Q: A phenylalanine sits between a glutamate and a tyrosine on a helix of our target, the ribosomal silencing factor RsfS from Chloroflexota. What does an antibody Fv need to bind there?

The target sequence: MNQDTPTAAIARRIVEILEEHKGEDILFLDVSEQVDFTDYFIIVSATSDRMIQALADAVQDKIRDEFKLHSKLQGVSGGGWTLIDLGDIVVHIFSPERREFYDLESLWKEAKTLLRIQ

The starting Fv: VH: EVQLVQSGAEVKKPGESLKISCKGSGYTFTGGAFGWVRQMPGKGLEWMGIIFDDGSDTRYSPSFQGQVTISADKSITTAYLQWSSLKASDTAMYYCARSERGIPLAYWGQGTLVTVSS VL: DIVMTQTPLSSPVTLGQPASISCRSSQSLVALRIVARISWLQQRPGQPPRLLIYDASNRASGVPDRFSGSGAGTDFTLKISRVEAEDVGVYYCMQSSELPYTFGGGTKVEIK

Modelled complex:
């Protein structure tokens, strides 16, 4: 992670990028007290597989350009779920149907919600 | 209570077609999925595939891709497993199972025994 | 595909004593940056499978608290704190972190 920028500030920038690129129902969670492998989850809905890829590309490109941070993609775009792994920040991009199916939000119902954008 | 009721046992000859069913009841959400699991006589469990409630997406295990068809009729909450041409090696118990809200294979049907012999 | 390897194949246990079943995945389930999506199923003789544990450690509704799950990464364990006669059957682990879902080979628990 870029040592000159707080992780939370990078996560907030990711939320802005997602909103700017028409991500829907954005949920920003502090999970640092619930798990030991990351600090922040960002969960967002996208209405098509093409939109999922577009959001993932936008986040990866802008975070690399602005913070010199490289990220790894996991999952499959045709499966309605893509994960961007930044280490201390994990971004989950779902179709609405797969978001409901996997229901990751209930895993961390005890986590602190930092922001919710409908 | 969630219940899955499968169609009755089948005795078939090689080359015949077959469609077995799994009717769900006792739930109100449409964000789940039906899965099919094979258990060959005296053997363990094999995941065959899944169909999501909205019928928009069906996924197969590579071992079963092209060997069976999984489908659903959303209006009667029923999932189907279908063979166009049965083989003796298809003799097995077939279970349907329902996944809901982040809980995979949470509910199971009673099983349908399929016997294929010359 | 993720291979799930279960040990032991058979676990004969005296009534009232603990049982422990291990499951190892061929790759880390936490590498997807979610909790390990591993389930434990019970199949009593002549019956369909039943969900006991999901997401490594969560008991399904109606499952007695003598069943517990633990583990992370590639190594997972189901424990029965005091085995009862009704616990006889075959136990399967299953990963649902990625498609295709895959099962372990099963562990038979029986009373000796």
């Amino acid at each position: 992670m870029n040592q000159d920028t707080p992780t939370a500030a990078i996560a907030r920038r990711i939320v802005e990028i997602l909103e700017e690129h028409k991500g829907e129902d954005i949920l920003f969670l502090d999970v640092s007290e619930q798990v030991d492998f990351t600090d922040y989850f960002i969960i967002v809905s996208a209405t098509s597989d093409r939109m999922i890829q577009a959001l993932a590309d936008a986040v990866q490109d802008k975070i690399r350009d602005e913070f010199k941070l490289h990220s790894k993609l996991q999952g499959v775009s045709g499966g309605g779920w893509t994960l961007i792994d930044l280490g201390d920040i994990v971004v989950h991009i779902f179709s609405p149907e797969r978001r409901e199916f996997y229901d990751l939000e209930s895993l961390w119902k005890e986590a602190k919600t930092l922001l919710r954008i409908q | 209570e969630v219940q899955l009721v499968q169609s009755g046992a089948e005795v078939k000859k090689p080359g015949e077609s077959l469609k077995i069913s799994c009717k769900g009841s006792g739930y109100t959400f449409t964000g789940g999925a039906f899965g099919w699991v094979r258990q060959m006589p005296g053997k363990g469990l094999e995941w065959m595939g899944i169909i999501f409630d909205d019928g928009s997406d069906t996924r197969y295990s590579p071992s079963f891709q092209g060997q069976v068809t999984i489908s659903a009729d959303k209006s009667i909450t029923t999932a189907y497993l279908q063979w166009s041409s049965l083989k003796a090696s298809d003799t097995a118990m077939y279970y349907c199972a329902r996944s809901e809200r982040g809980i995979p294979l949470a509910y199971w049907g009673q099983g349908t025994l399929v016997t294929v012999s010359s | 595909d993720i291979v799930m390897t279960q040990t032991p194949l058979s676990s004969p246990v005296t009534l009232g004593q603990p049982a422990s079943i291990s499951c190892r995945s061929s790759q880390s389930l936490v590498a997807l940056r979610i909790v390990a999506r591993i389930s434990w199923l019970q199949q009593r003789p002549g019956q369909p499978p039943r969900l006991l544990i999901y997401d490594a450690s969560n008991r399904a509704s109606g499952v007695p608290d003598r069943f517990s799950g633990s583990g992370a990464g590639t190594d997972f364990t189901l424990k029965i704190s005091r085995v009862e006669a009704e616990d006889v059957g075959v136990y399967y682990c299953m990963q649902s972190s990625e498609l295709p879902y895959t099962f372990g080979g099963g562990t038979k628990v029986e009373i000796k």

A: Every structure and outcome here is computed, with effects drawn from comparing modelled interfaces rather than from measurements. H: and L: mark the binder's heavy and light chains, each numbered sequentially, and target residues have no prefix. Each step alters the template, the best design so far.

Q: The start has no reliable pose, so L:Ile34 has no known partners. Would tryptophan in place of L:Ile34 strengthen the grip?

A: Yes, it strengthens predicted binding and enters the template. The tryptophan rests against Trp81, Leu104, Leu107 and Trp108, so its broad ring probably helps anchor the Fv on this hydrophobic patch.

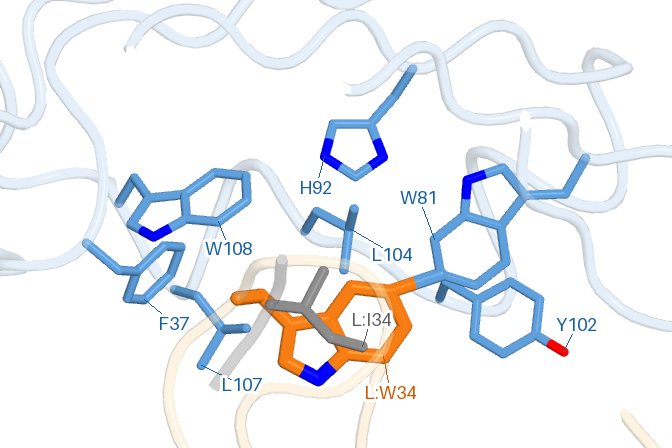
Tryptophan (orange) in place of L:Ile34 (gray), with target residues in blue, including Trp81, Leu104, Leu107 and Trp108. Dashes in these pictures mark polar contacts in a single prediction; only those that persist from model to model count as bonds in the text.

Q: H:Gly102 shares a backbone hydrogen bond with Phe101. Does aspartate in place of H:Gly102 raise, lower or preserve binding?

A: It lowers predicted binding sharply, so glycine stays. No dependable pose remains, perhaps because such a close backbone approach leaves no room for a side chain.

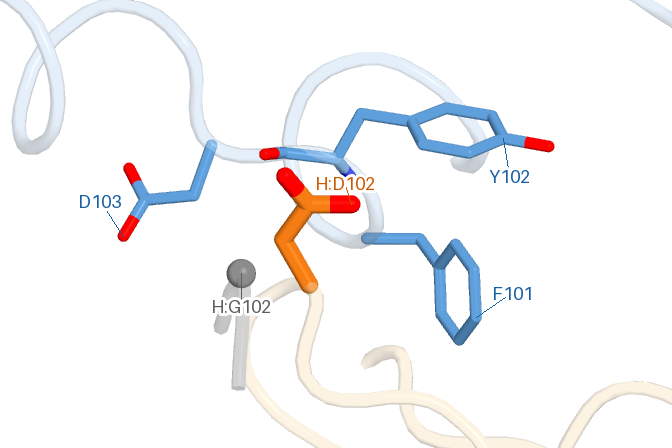
Aspartate in place of H:Gly102, with Phe101, Tyr102 and Asp103.

Q: L:Leu29, in CDR-L1, has no lasting contact with the target. Is aspartate in place of L:Leu29 harmful or helpful?

A: Helpful in the predictions, and it is kept. Aspartate makes no lasting contact either, but H:Arg101 now meets Asp103 and L:Arg37 hydrogen-bonds to that residue's backbone, while L:Arg33 loses its bond to the Phe37 backbone. The benefit seems indirect, possibly through how the loop settles.

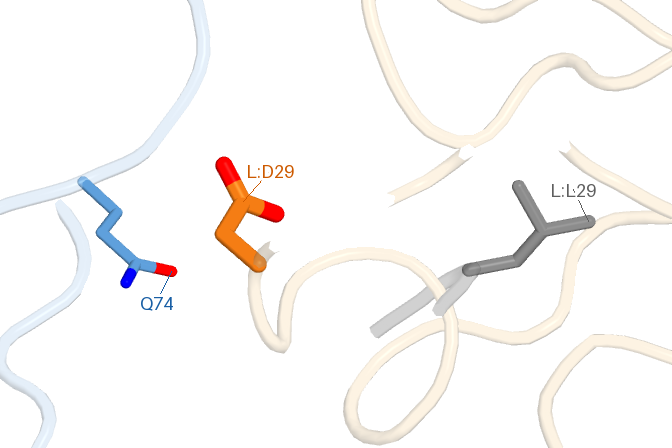
Aspartate in place of L:Leu29, with Gln74 and the old binder overlaid on the new pose.

Q: H:Ala33, in CDR-H1, lies against Phe101. How does the variant with glutamate in place of H:Ala33 bind compared with the template?

A: It is predicted to bind far more weakly and is dropped. The pose becomes uncertain, plausibly because a long, charged side chain fits badly where a methyl group met an aromatic residue.

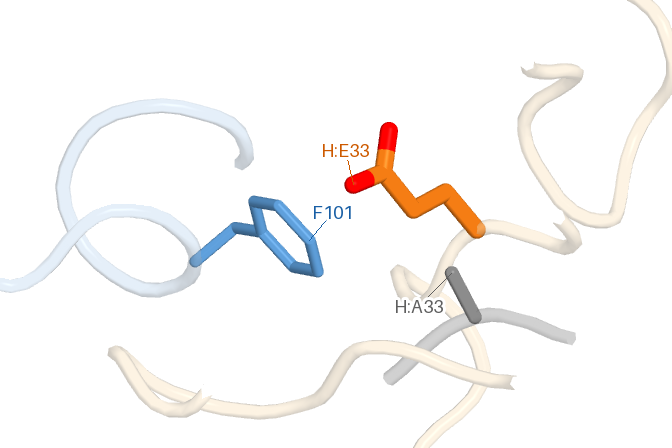
Glutamate in place of H:Ala33, with Phe101.

Q: In the current template, L:Trp34 touches Phe37, Phe41, Leu83, Asp85 and Val90. Would proline in place of L:Trp34 strengthen the grip?

A: No, modelled binding stays roughly where it was, and the template is unchanged. Proline touches the target's Val35, Phe37 and Trp108, suggesting that a smaller nonpolar residue can find comparable packing nearby.

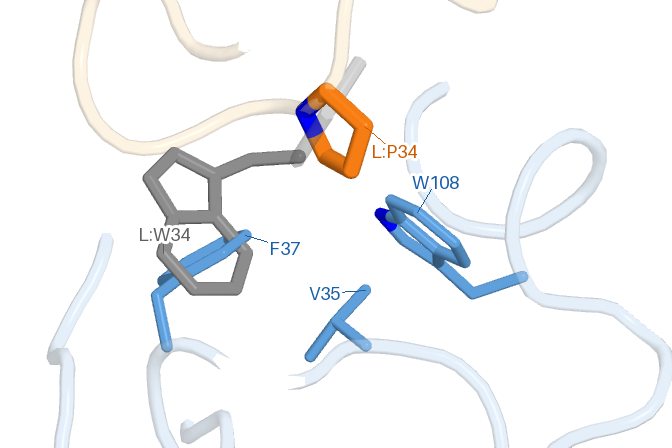
Proline in place of L:Trp34, with Val35, Phe37 and Trp108 and the old binder overlaid on the new pose.

Q: Back at the backbone bond to Phe101, does valine in place of H:Gly102 raise, lower or preserve binding?

A: It greatly lowers computed binding and is rejected. Again the Fv cannot be placed reliably. Since charged and nonpolar replacements both fail, this CDR-H3 position probably needs glycine's smallness or backbone freedom.

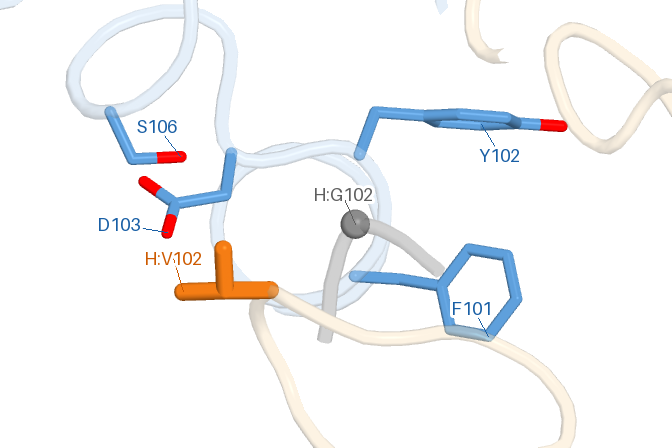
Valine in place of H:Gly102, with Phe101, Tyr102, Asp103 and Ser106.

Q: L:Arg37 hydrogen-bonds to the backbones of Tyr102 and Asp103 and leans on Leu107. Is glycine in place of L:Arg37 harmful or helpful?

A: Harmful as modelled, so arginine stays. Glycine has no stable contact, and the pose moves. L:Leu32 reaches Trp81 and L:Arg33 reaches Leu104, but H:Arg101 loses its Glu100 salt bridge and Asp103 contact, and L:Asp55 leaves Leu107. L:Arg37 apparently helps position both chains.

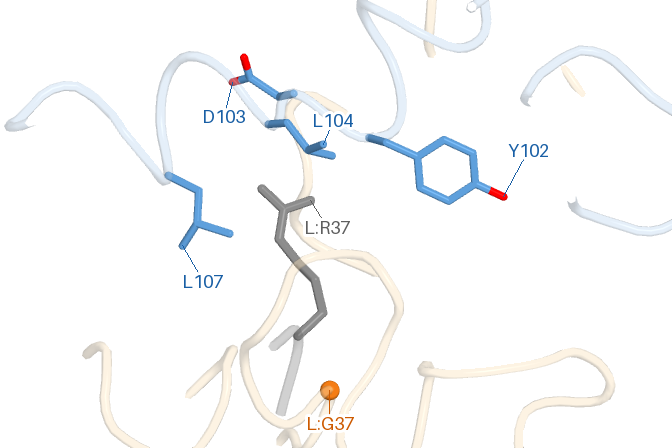
Glycine in place of L:Arg37, with Tyr102, Asp103, Leu104 and Leu107.

Q: H:Gly32 only grazes Phe101. How does binding compare with phenylalanine in place of H:Gly32?

A: It is expected to be much weaker than the template's, and glycine is retained. No trustworthy pose emerges. The added ring may crowd Phe101 or distort CDR-H1.

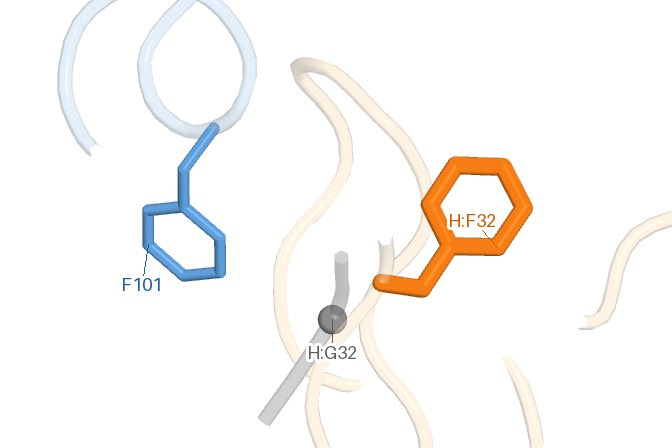
Phenylalanine in place of H:Gly32, with Phe101.

Q: L:Tyr101, in CDR-L3, also just brushes the target's Phe101. Would valine in place of L:Tyr101 tighten the grip?

A: No, it weakens the predicted grip, so tyrosine stays. Valine makes no consistent contact. The tyrosine ring may help enclose Phe101 or support neighbouring loops.

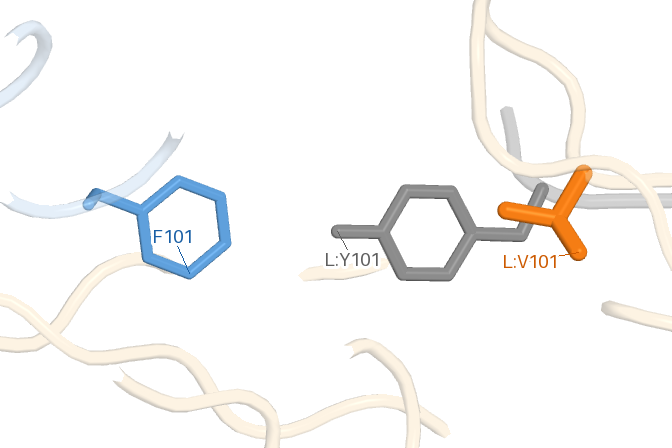
Valine in place of L:Tyr101, with the target's Phe101.

Q: L:Trp34 still sits against Phe37, Phe41, Leu83, Asp85 and Val90. Does isoleucine in place of L:Trp34, restoring the starting residue, raise, lower or preserve binding?

A: It raises predicted binding and is carried forward. Isoleucine contacts Leu104, L:Arg33 gains Asp85 and L:Leu99 gains Ser77, although H:Arg101 and L:Arg37 let go of Asp103. This design differs from the start only by L:Asp29, so the preference at L:34 appears to depend on the rest of the loop.

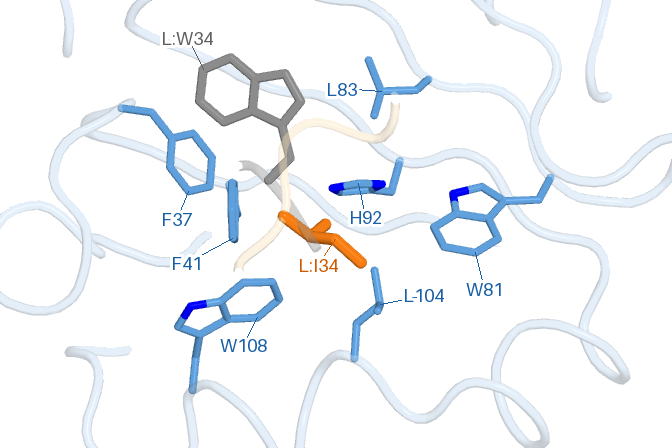
Isoleucine in place of L:Trp34, with residues including Phe37, Trp81, Leu83 and Leu104.

Q: L:Asp29 still lacks a regular partner on the target. Is valine in place of L:Asp29 harmful or helpful?

A: Harmful to the modelled complex, so aspartate remains. Valine finds no partner either, while L:Arg33 loses Leu83 and L:Leu99 loses Ser77. Aspartate outdoes both leucine and valine, suggesting that a polar or charged residue here sets the loop better.

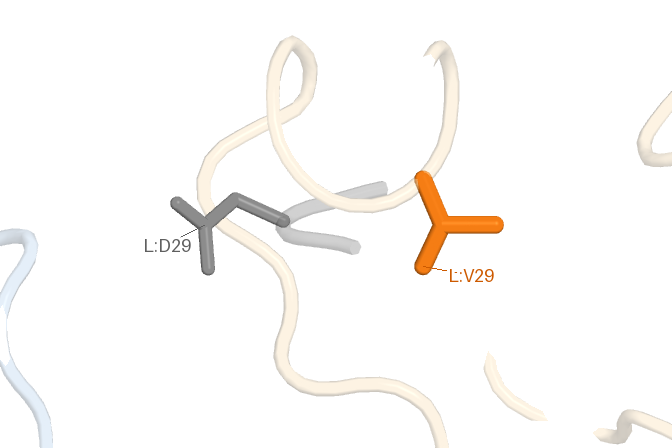
Valine in place of L:Asp29, with the old binder overlaid on the new pose and no target residue near enough to draw.

Q: L:Ser97, in CDR-L3, makes no persistent target contact. How does the variant with threonine in place of L:Ser97 compare?

A: It is predicted to bind more tightly and becomes the template. Threonine lightly touches Trp81, and L:Arg33 gains a hydrogen bond to the Gly87 backbone. So faint a touch hardly explains the gain, though the extra methyl may steady the light-chain loops.

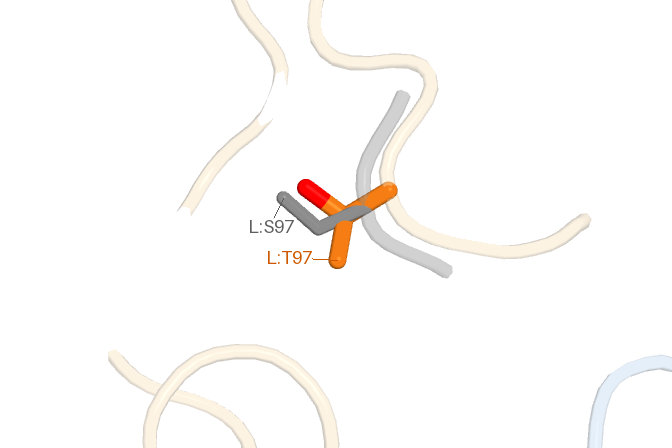
Threonine in place of L:Ser97, with no target residue near enough to draw.

Q: L:Arg37 now bonds to the Tyr102 backbone and lies along Leu107. Would glutamate in place of L:Arg37 strengthen the grip?

A: No, it severely weakens the computed grip and is discarded. No credible pose remains. Like glycine, glutamate lacks arginine's side-chain hydrogen-bond donors, and its charge may also repel Asp103.

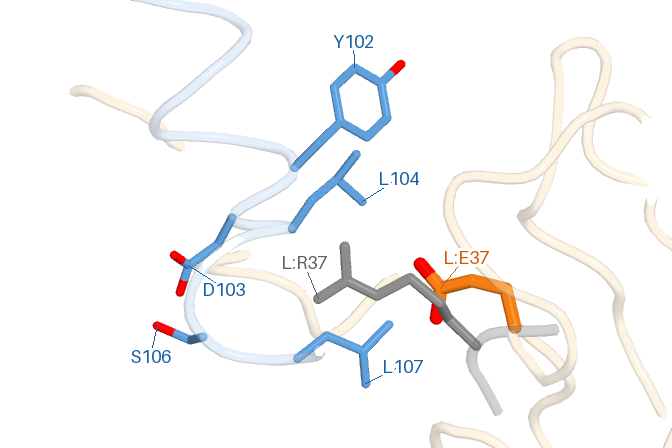
Glutamate in place of L:Arg37, with residues including Tyr102, Asp103 and Leu107.

Q: H:Phe29, in CDR-H1, rests against Glu100. Does lysine in place of H:Phe29 raise, lower or preserve binding?

A: It roughly preserves predicted binding, and the template stands. Despite its opposite charge, lysine forms no lasting contact with Glu100, and L:Val35 loses Leu107. These contacts seem to contribute little.

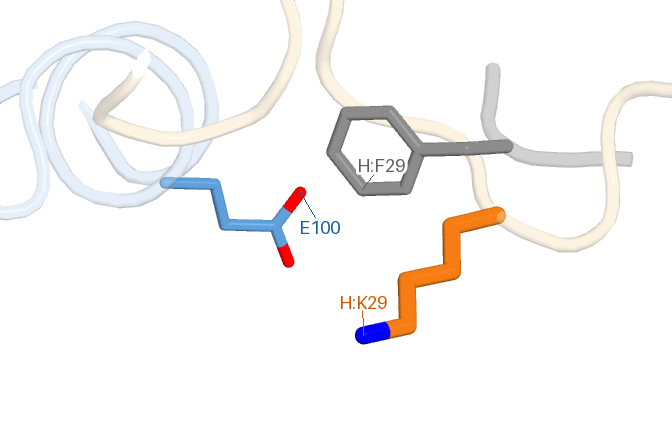
Lysine in place of H:Phe29, with Glu100.

Q: Which design comes out best overall?

A: The one with aspartate in place of L:Leu29 and threonine in place of L:Ser97. It is predicted to bind far better than the start, with a confidently modelled interface.

Its sequence: VH: EVQLVQSGAEVKKPGESLKISCKGSGYTFTGGAFGWVRQMPGKGLEWMGIIFDDGSDTRYSPSFQGQVTISADKSITTAYLQWSSLKASDTAMYYCARSERGIPLAYWGQGTLVTVSS VL: DIVMTQTPLSSPVTLGQPASISCRSSQSDVALRIVARISWLQQRPGQPPRLLIYDASNRASGVPDRFSGSGAGTDFTLKISRVEAEDVGVYYCMQSTELPYTFGGGTKVEIK

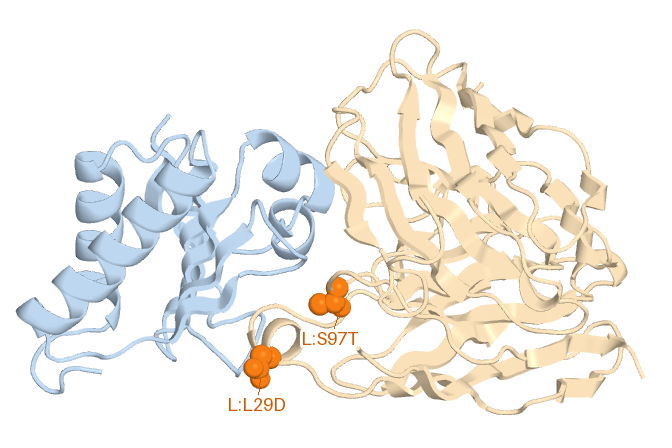
The final complex, with the target pale blue, the binder pale orange, and L:Asp29 and L:Thr97 as orange spheres.

Q: What does this target want from a binder?

A: The predictions favor a close fit around Phe101, with small residues at H:Gly32 and H:Ala33, a backbone bond from H:Gly102, and the aromatic L:Tyr101 nearby. They also favor a long hydrogen-bond donor, L:Arg37, reaching the Tyr102 backbone, and nonpolar L:Ile34 against Trp81. L:Asp29 and L:Thr97 appear to help mostly indirectly.

Other modelled contacts are untested by substitution. H:Phe52 lies against Arg98 and Phe101, L:Val35 covers Leu107 and Trp108, and H:Arg59 bonds to the backbone from Ser77 to Gly79. Salt bridges join H:Asp54 and H:Asp57 to Arg98, H:Arg101 to Glu100, and L:Arg33 to Asp85.

The predictions disfavor adding bulk or charge at the small positions around Phe101, shrinking L:Tyr101 to valine, removing or reversing the charged side chain of L:Arg37, and placing a hydrophobic residue at L:29.